# Fitting a helical minibinder to Cas2

How does a small helical protein cover a surface that mixes oily side chains, exposed backbone and charges of both signs? Burying the oily parts is favorable, but each polar group taken out of water needs a new partner. That is the problem posed by this site on the CRISPR-associated endoribonuclease Cas2 from Campylobacterales.

Target sequence: MEEKFMRVLVMFDMPTCSKKERKDYARFRKSLIKDGFMMLQYSVYMRICKGVASANNYLDKVSLIVPPKGHIRALILTEKQFDNMRLLLGKRSENEKANAPRQLTLF

Starting minibinder, 69 residues: DRRFDEFFKSLVALIEAYVRATPEQRAQREREVDAFVRAARARGLSPDERDALEAFERNFADVVRDARQ

Predicted starting complex, target first:
Amino acid sequence: MEEKFMRVLVMFDMPTCSKKERKDYARFRKSLIKDGFMMLQYSVYMRICKGVASANNYLDKVSLIVPPKGHIRALILTEKQFDNMRLLLGKRSENEKANAPRQLTLF
Amino acid sequence: DRRFDEFFKSLVALIEAYVRATPEQRAQREREVDAFVRAARARGLSPDERDALEAFERNFADVVRDARQ
Repeated sequence: MEEKFMRVLVMFDMPTCSKKERKDYARFRKSLIKDGFMMLQYSVYMRICKGVASANNYLDKVSLIVPPKGHIRALILTEKQFDNMRLLLGKRSENEKANAPRQLTLF
Repeated sequence: DRRFDEFFKSLVALIEAYVRATPEQRAQREREVDAFVRAARARGLSPDERDALEAFERNFADVVRDARQ
């Protein structure tokens, strides 16, 4: 019997209208990165954990650093469930920096 | 946009390849990760790529540690 690697998905919707709100957003985002959560798309982050117990432990960590406003949701997926995620539109979810022109860099 | 998406997909693929590797294959998968990271840093990283790489390195280190015990 071998433990399976799980995917931990964290999704959030936080206000960013005020300077304080933007600072709270940036701090939370940085905390996710420091805990090994990779940005899948804007405000959707994912990391890989060995077993459900480890996955829950990381969610407990996230619950301790949540900002005061917004909605933050999380779930634990198997490898198969995550691999079955369909990309219904786009090549990358969205450019978070809202750049007006497409930025193609010469190689 | 395309560059970042390809970079992200590469990072996930590297972790997935390690997770699926047999014990005999793990050393090679780690060398592939090291080579990819080295090349990416030499090319230069956008701010988004730098953040993704930081998260990847932390997640991958945990994955390696957990695979060993």

Every structure and binding effect here comes from a computer prediction, and none is measured. Each step alters the working design, the best binder so far. Changes always refer to the binder, and target residues are marked as belonging to Cas2.

## The middle of helix 3

Problem: What does N59Y, an aromatic ring in place of an amide, do on helix 3?

Solution: It is expected to reduce affinity sharply. Binder N59 lies against Cas2 G36, R47 and I48 and hydrogen-bonds to the I48 backbone. The variant has no reliable pose, but tyrosine may be too bulky for that arrangement. N59 stays.

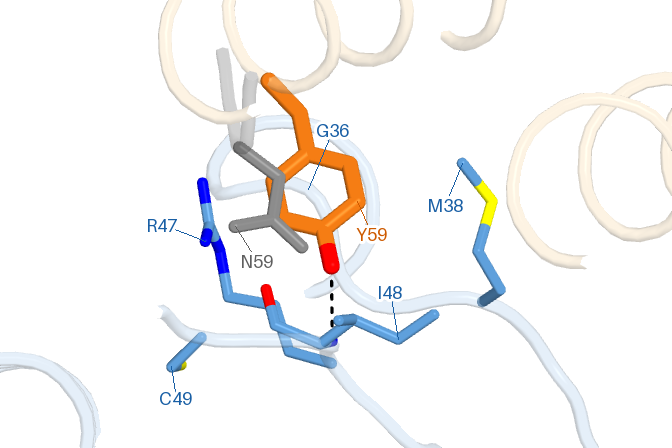
N59Y near Cas2 G36, R47 and I48, with the old side chain gray, the new one orange and target residues blue. Dashes in these pictures mark polar contacts in a single prediction; the text goes by what most predictions agree on, which may be fewer bonds.

Problem: How does D62W fare, one turn farther along?

Solution: A large loss of affinity is expected, and the binder cannot be placed with confidence. Binder D62 forms a salt bridge with Cas2 R47 and a hydrogen bond with Cas2 Y58. Tryptophan adds bulk and removes the charge, either of which could matter.

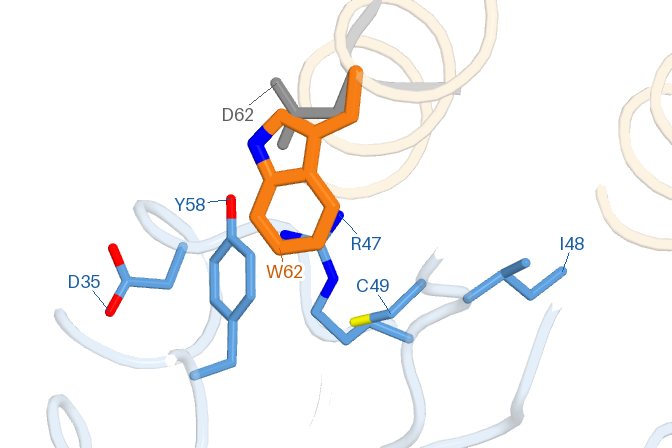
D62W laid onto the earlier pose, beside Cas2 D35, R47 and Y58.

Problem: What about N59H, which brings a polar ring?

Solution: Histidine is expected to reduce affinity greatly. It keeps asparagine's neighbors and hydrogen-bonds to the backbone of Cas2 G36 and I48. However, the binder shifts, with its F4 leaving Cas2 M39 and its F8 leaving Cas2 L40 as other contacts form. Accommodating the ring may compromise the wider fit.

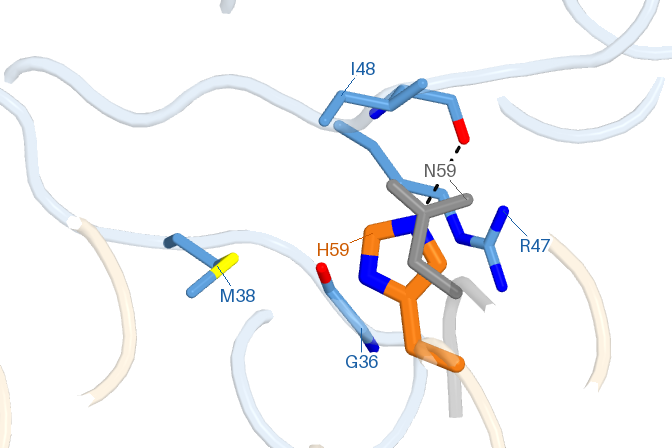
N59H with Cas2 G36, M38, R47 and I48.

## The hydrophobic patches and their edges

Problem: What happens when D51P and A55L come together, earlier in helix 3?

Solution: The pair is expected to reduce affinity steeply, and no dependable pose emerges. Binder D51 pairs with Cas2 R29 and touches Cas2 I33, while binder A55 nestles among Cas2 I33, G36 and M38. Lost charge, proline's backbone constraints or leucine's size could each contribute.

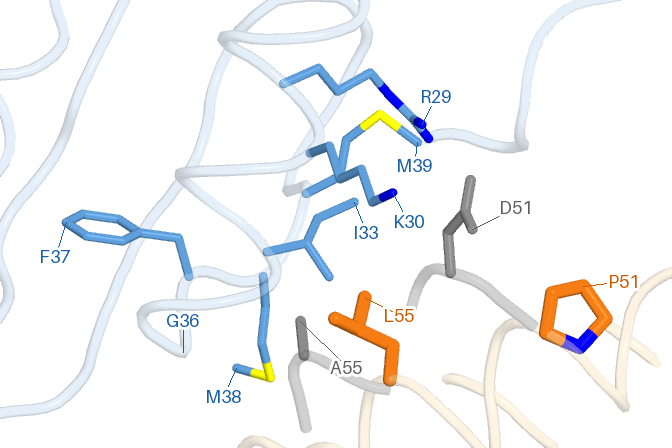
D51P and A55L near Cas2 R29, I33, G36 and M38.

Problem: What does A55W do by itself?

Solution: Expected affinity falls a long way. The complex is too uncertain to read contacts from, but alanine's methyl group already reaches the target, suggesting little room for an indole ring.

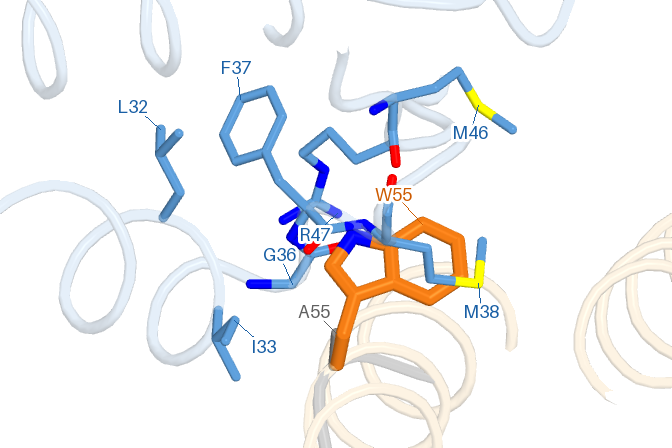
A55W overlaid on the earlier pose, with Cas2 I33, G36 and M38.

Problem: On helix 1, what follows from V19L?

Solution: This small change is expected to reduce affinity strongly. Leucine still touches Cas2 F5, as valine does, but the binder moves. Its contacts around Cas2 M38, M39 and L40 rearrange, and its R20 loses a salt bridge to Cas2 E79. The longer side chain may nudge the helix out of position.

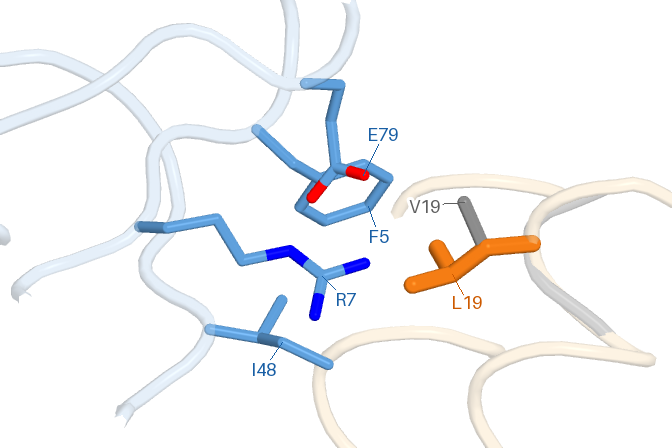
V19L near Cas2 F5, I48 and E79, with the old binder laid onto the new pose.

Problem: Back on helix 3, how does N59T compare?

Solution: It is expected to reduce affinity by a wide margin. The binder adopts a different pose, in which threonine hydrogen-bonds to Cas2 R47 and the bond to the Cas2 I48 backbone is gone. Polarity alone seems insufficient without asparagine's reach and shape.

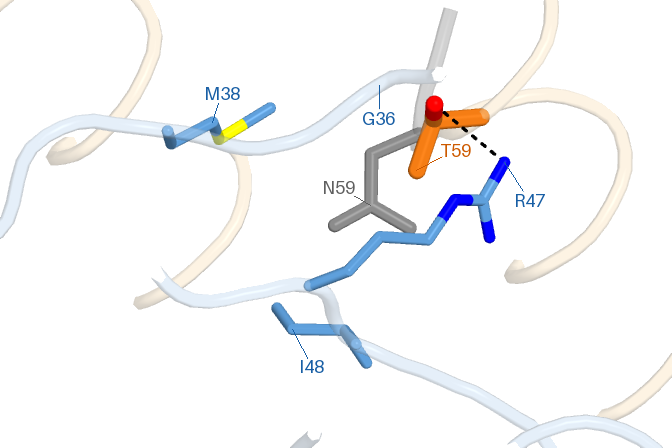
N59T beside Cas2 G36, R47 and I48.

Problem: What is the effect of A55V, which adds two methyl groups?

Solution: Valine is expected to reduce affinity severely, leaving no trustworthy pose. Its branched side chain probably crowds the spot beside Cas2 G36, and it is also less suited to a helix than alanine.

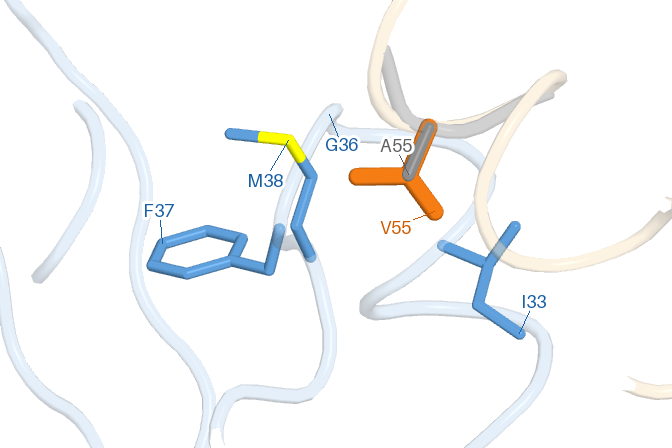
A55V placed on the earlier pose, among Cas2 I33, G36, F37 and M38.

Problem: What does the charge reversal R58D do on helix 3?

Solution: Much weaker binding is predicted. Binder R58 rests against Cas2 K34, so an acid might look complementary, yet the variant finds no convincing placement. The contacts do not explain this, though aspartate's low helix propensity may contribute.

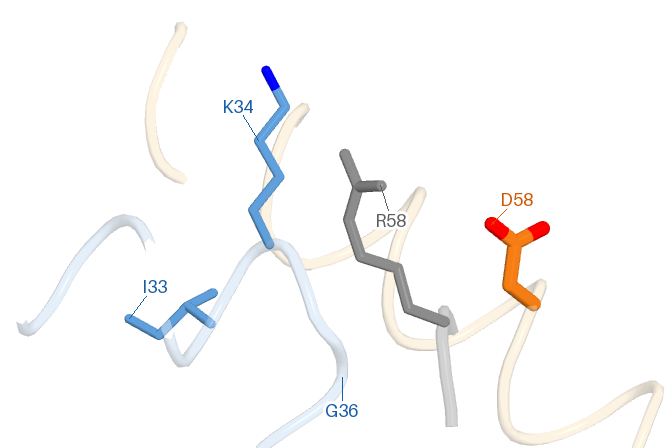
R58D with Cas2 I33, K34 and G36.

Problem: How does A55W behave alongside R2D, at the start of helix 1?

Solution: Together they are expected to reduce affinity heavily, and the pose is uncertain. Binder R2 has no consistent target contact. Since A55W alone behaves similarly, crowding at position 55 is a plausible cause.

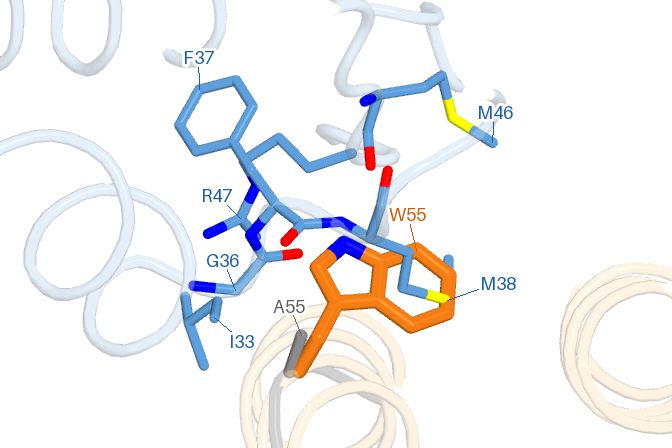
A55W from this pair, superimposed on the earlier pose near Cas2 I33, G36 and M38.

## The charged rim and neighboring positions

Problem: What comes of combining R20G on helix 1 with R58V on helix 3?

Solution: The combination is expected to enhance affinity greatly, and it replaces the starting sequence as the working design. The pose shifts, and glycine gives up the salt bridges from binder R20 to Cas2 E79 and D83. Binder V58 meets Cas2 G36, whereas arginine lay against Cas2 K34. Removing a positive charge beside that lysine may help, but neither change is tested alone.

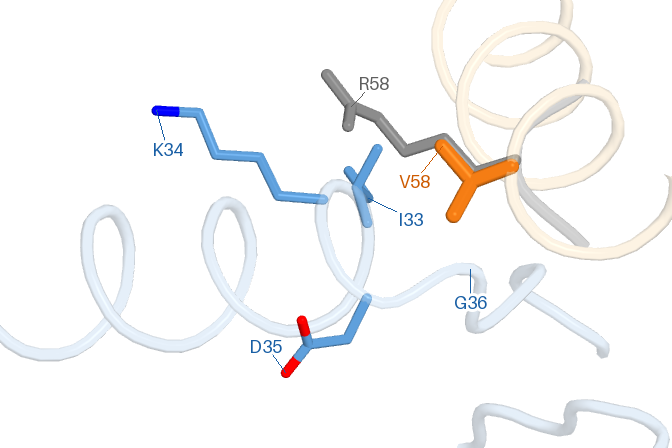
R58V beside Cas2 I33, K34, D35 and G36.

Problem: On this background, what do D51E and E54K do early in helix 3?

Solution: They are expected to reduce affinity markedly. Both positions still touch Cas2 I33, and binder E51 preserves the salt bridge to Cas2 R29. However, the bridge that binder E54 makes to Cas2 K30 in the working design disappears, and the pose shifts. Lysine probably suits this basic patch poorly, although the longer acid at 51 may also matter.

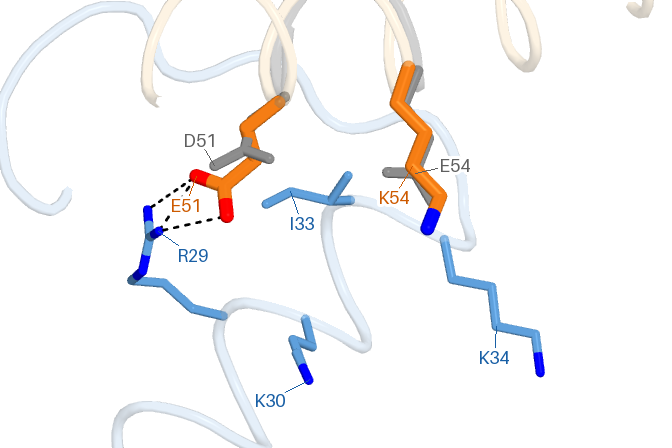
D51E and E54K with Cas2 R29, K30, I33 and K34.

Problem: Where does A55Y leave the working design?

Solution: Tyrosine is expected to reduce affinity drastically. Binder A55 now sits against Cas2 I33, G36, F37 and M38, and the variant has no credible docking. As with valine and tryptophan, lack of space is the likely reason.

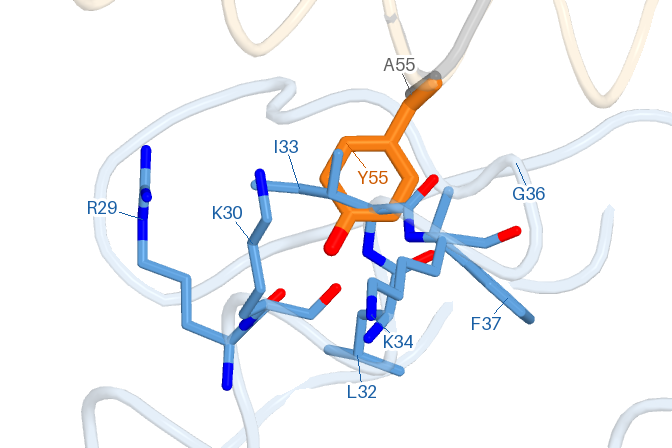
A55Y laid over the earlier pose, near Cas2 I33, G36 and F37.

Problem: What if helix 1 becomes more hydrophobic through E16L and V19F?

Solution: This step is expected to reduce affinity. Binder E16 has a salt bridge to Cas2 R7, though it also lies near the Cas2 acids E79 and D83. Leucine touches Cas2 F5 instead, while phenylalanine extends position 19's reach from Cas2 F5 to include I48 and K50. In the shifted pose, binder V63 leaves Cas2 F5 and binder D66 loses its backbone hydrogen bond with Cas2 K50. Helix 1 may gain packing at helix 3's expense.

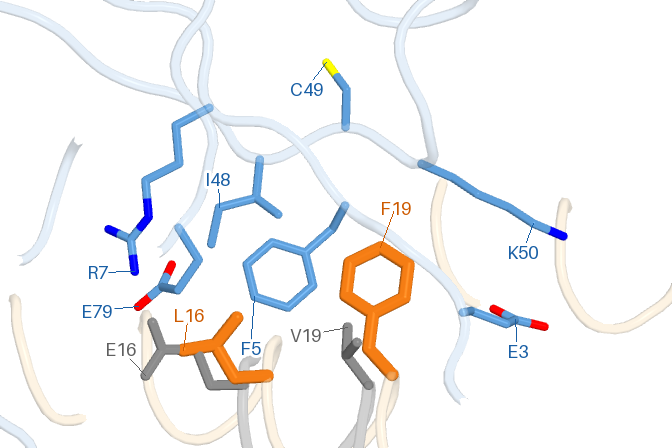
E16L and V19F near Cas2 F5, R7, I48 and K50.

Problem: How does E16Y perform alone?

Solution: It is expected to reduce affinity substantially. Tyrosine lies along Cas2 R7 and hydrogen-bonds to it, but cannot reproduce glutamate's salt bridge. That charge pairing appears to be worth more than relief from the nearby acids, and E16 stays.

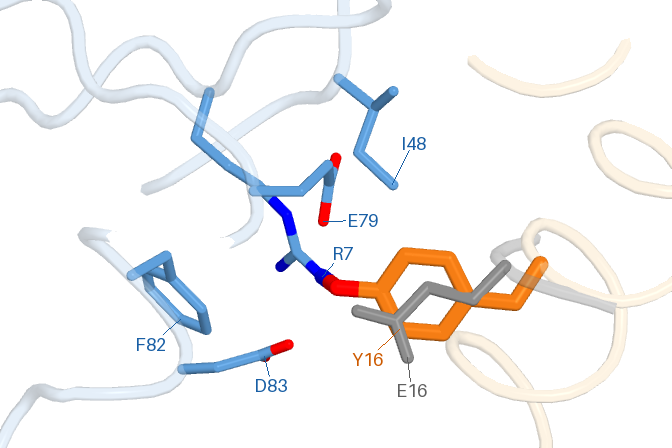
E16Y with Cas2 R7, E79, F82 and D83.

## Helix 3 and the start of helix 1

Problem: What do A52D and N59V do together on helix 3?

Solution: Affinity is expected to drop sharply, with the binder's position unresolved. Binder A52 only grazes Cas2 M38, and aspartate would put a charge near that oily side chain. Valine cannot make N59's side-chain hydrogen bond to the Cas2 I48 backbone. Either could be costly.

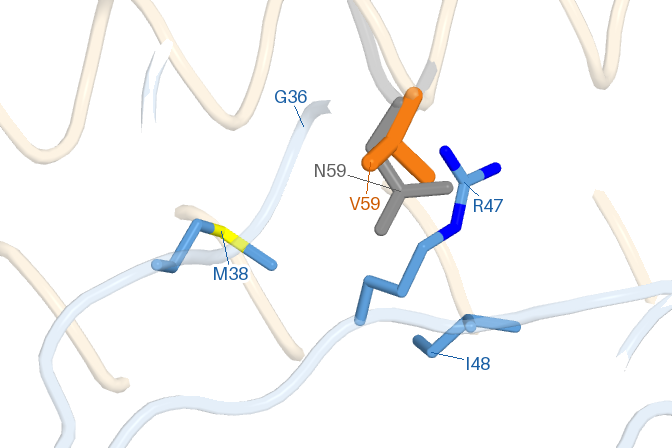
N59V set on the earlier pose, beside Cas2 G36, R47 and I48.

Problem: Near the binder's N terminus, what is the result of F4L?

Solution: It is expected to enhance affinity, and it joins the working design. Phenylalanine touches Cas2 M39, whereas leucine has no lasting target contact. The binder resettles, bringing its V12 against Cas2 L40, its E16 against Cas2 F82 and its V19 against Cas2 I48. These gains may outweigh the loss of binder F8's contact with Cas2 M38 and binder D62's hydrogen bond to Cas2 Y58.

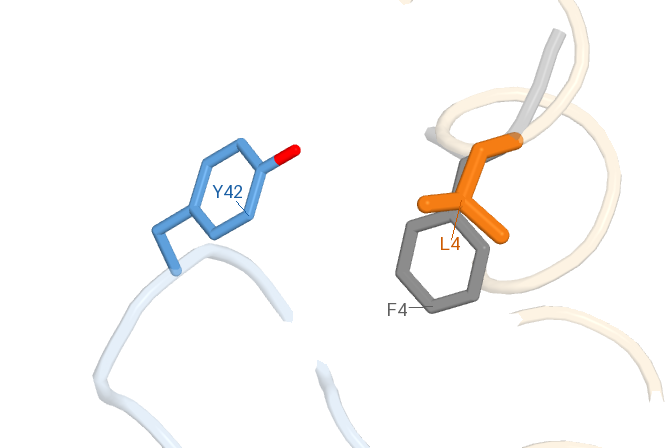
F4L and Cas2 Y42, with the old binder laid onto the new pose.

Problem: What happens when N59V is paired with V63Y, a turn along helix 3?

Solution: These changes are expected to reduce affinity greatly, and they yield no reliable complex. Binder N59's amide is again removed, and tyrosine may overfill the space where binder V63 meets Cas2 F5 and I48. Their separate effects are unknown.

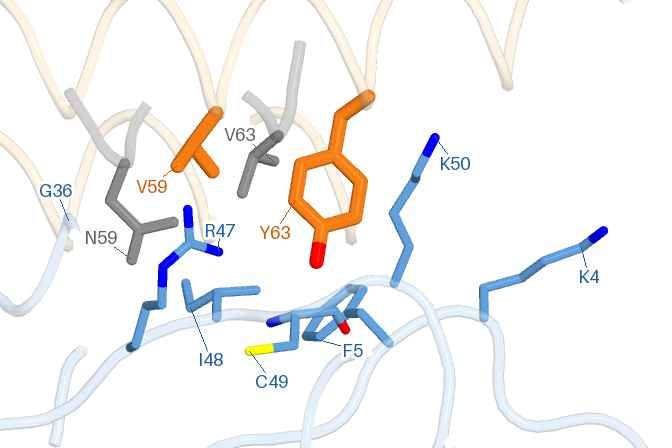
N59V and V63Y near Cas2 F5, G36, R47 and I48.

Problem: What does reversing a helix 1 charge with K9E do?

Solution: Expected affinity is essentially unchanged, so K9 stays. Lysine hydrogen-bonds to the backbone of Cas2 K91, while glutamate just brushes Cas2 R92. The salt bridge between binder E32 and Cas2 R102 also disappears, suggesting that these contacts contribute little overall.

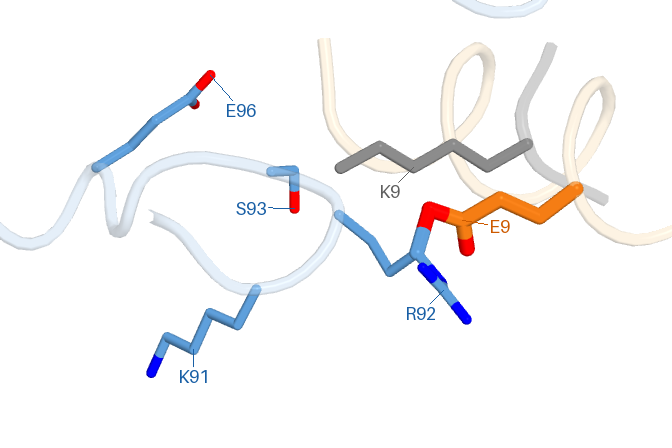
K9E with Cas2 K91, R92, S93 and E96.

## The whole interface

The best design in the series carries F4L, R20G and R58V, which together are expected to enhance affinity greatly over the start.

Final sequence: DRRLDEFFKSLVALIEAYVGATPEQRAQREREVDAFVRAARARGLSPDERDALEAFEVNFADVVRDARQ

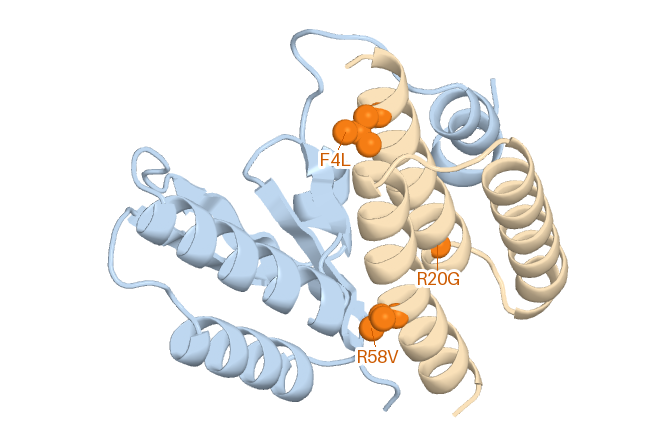
The final complex, with Cas2 pale blue, the binder pale orange and the side chains that differ from the start as orange spheres.

The predictions favor a binder whose helix 3 lies close against Cas2. That means a tiny alanine at 55 beside Cas2 I33, G36 and M38, and asparagine at 59 to hydrogen-bond with the Cas2 I48 backbone. Around them, they favor keeping the binder's acids: D51 and E54 by the basic patch at Cas2 R29 and K30, D62 opposite Cas2 R47, and E16 on helix 1 opposite Cas2 R7.

The favored hydrophobic contacts are closely fitted. Binder valines 19 and 63 share Cas2 F5 and I48, while binder F8, V12, I15 and F56 cover the Cas2 strand from M38 to L40. Leucine is preferred to phenylalanine at binder position 4, and G20 with V58 is preferred as a pair to the original arginines. Position 9 tolerates either charge.

The changes to avoid in the binder, according to these predictions, are extra bulk at 55 or 19, replacement of N59, aspartate at 58, and aromatic rings in place of the acids at 16 and 62.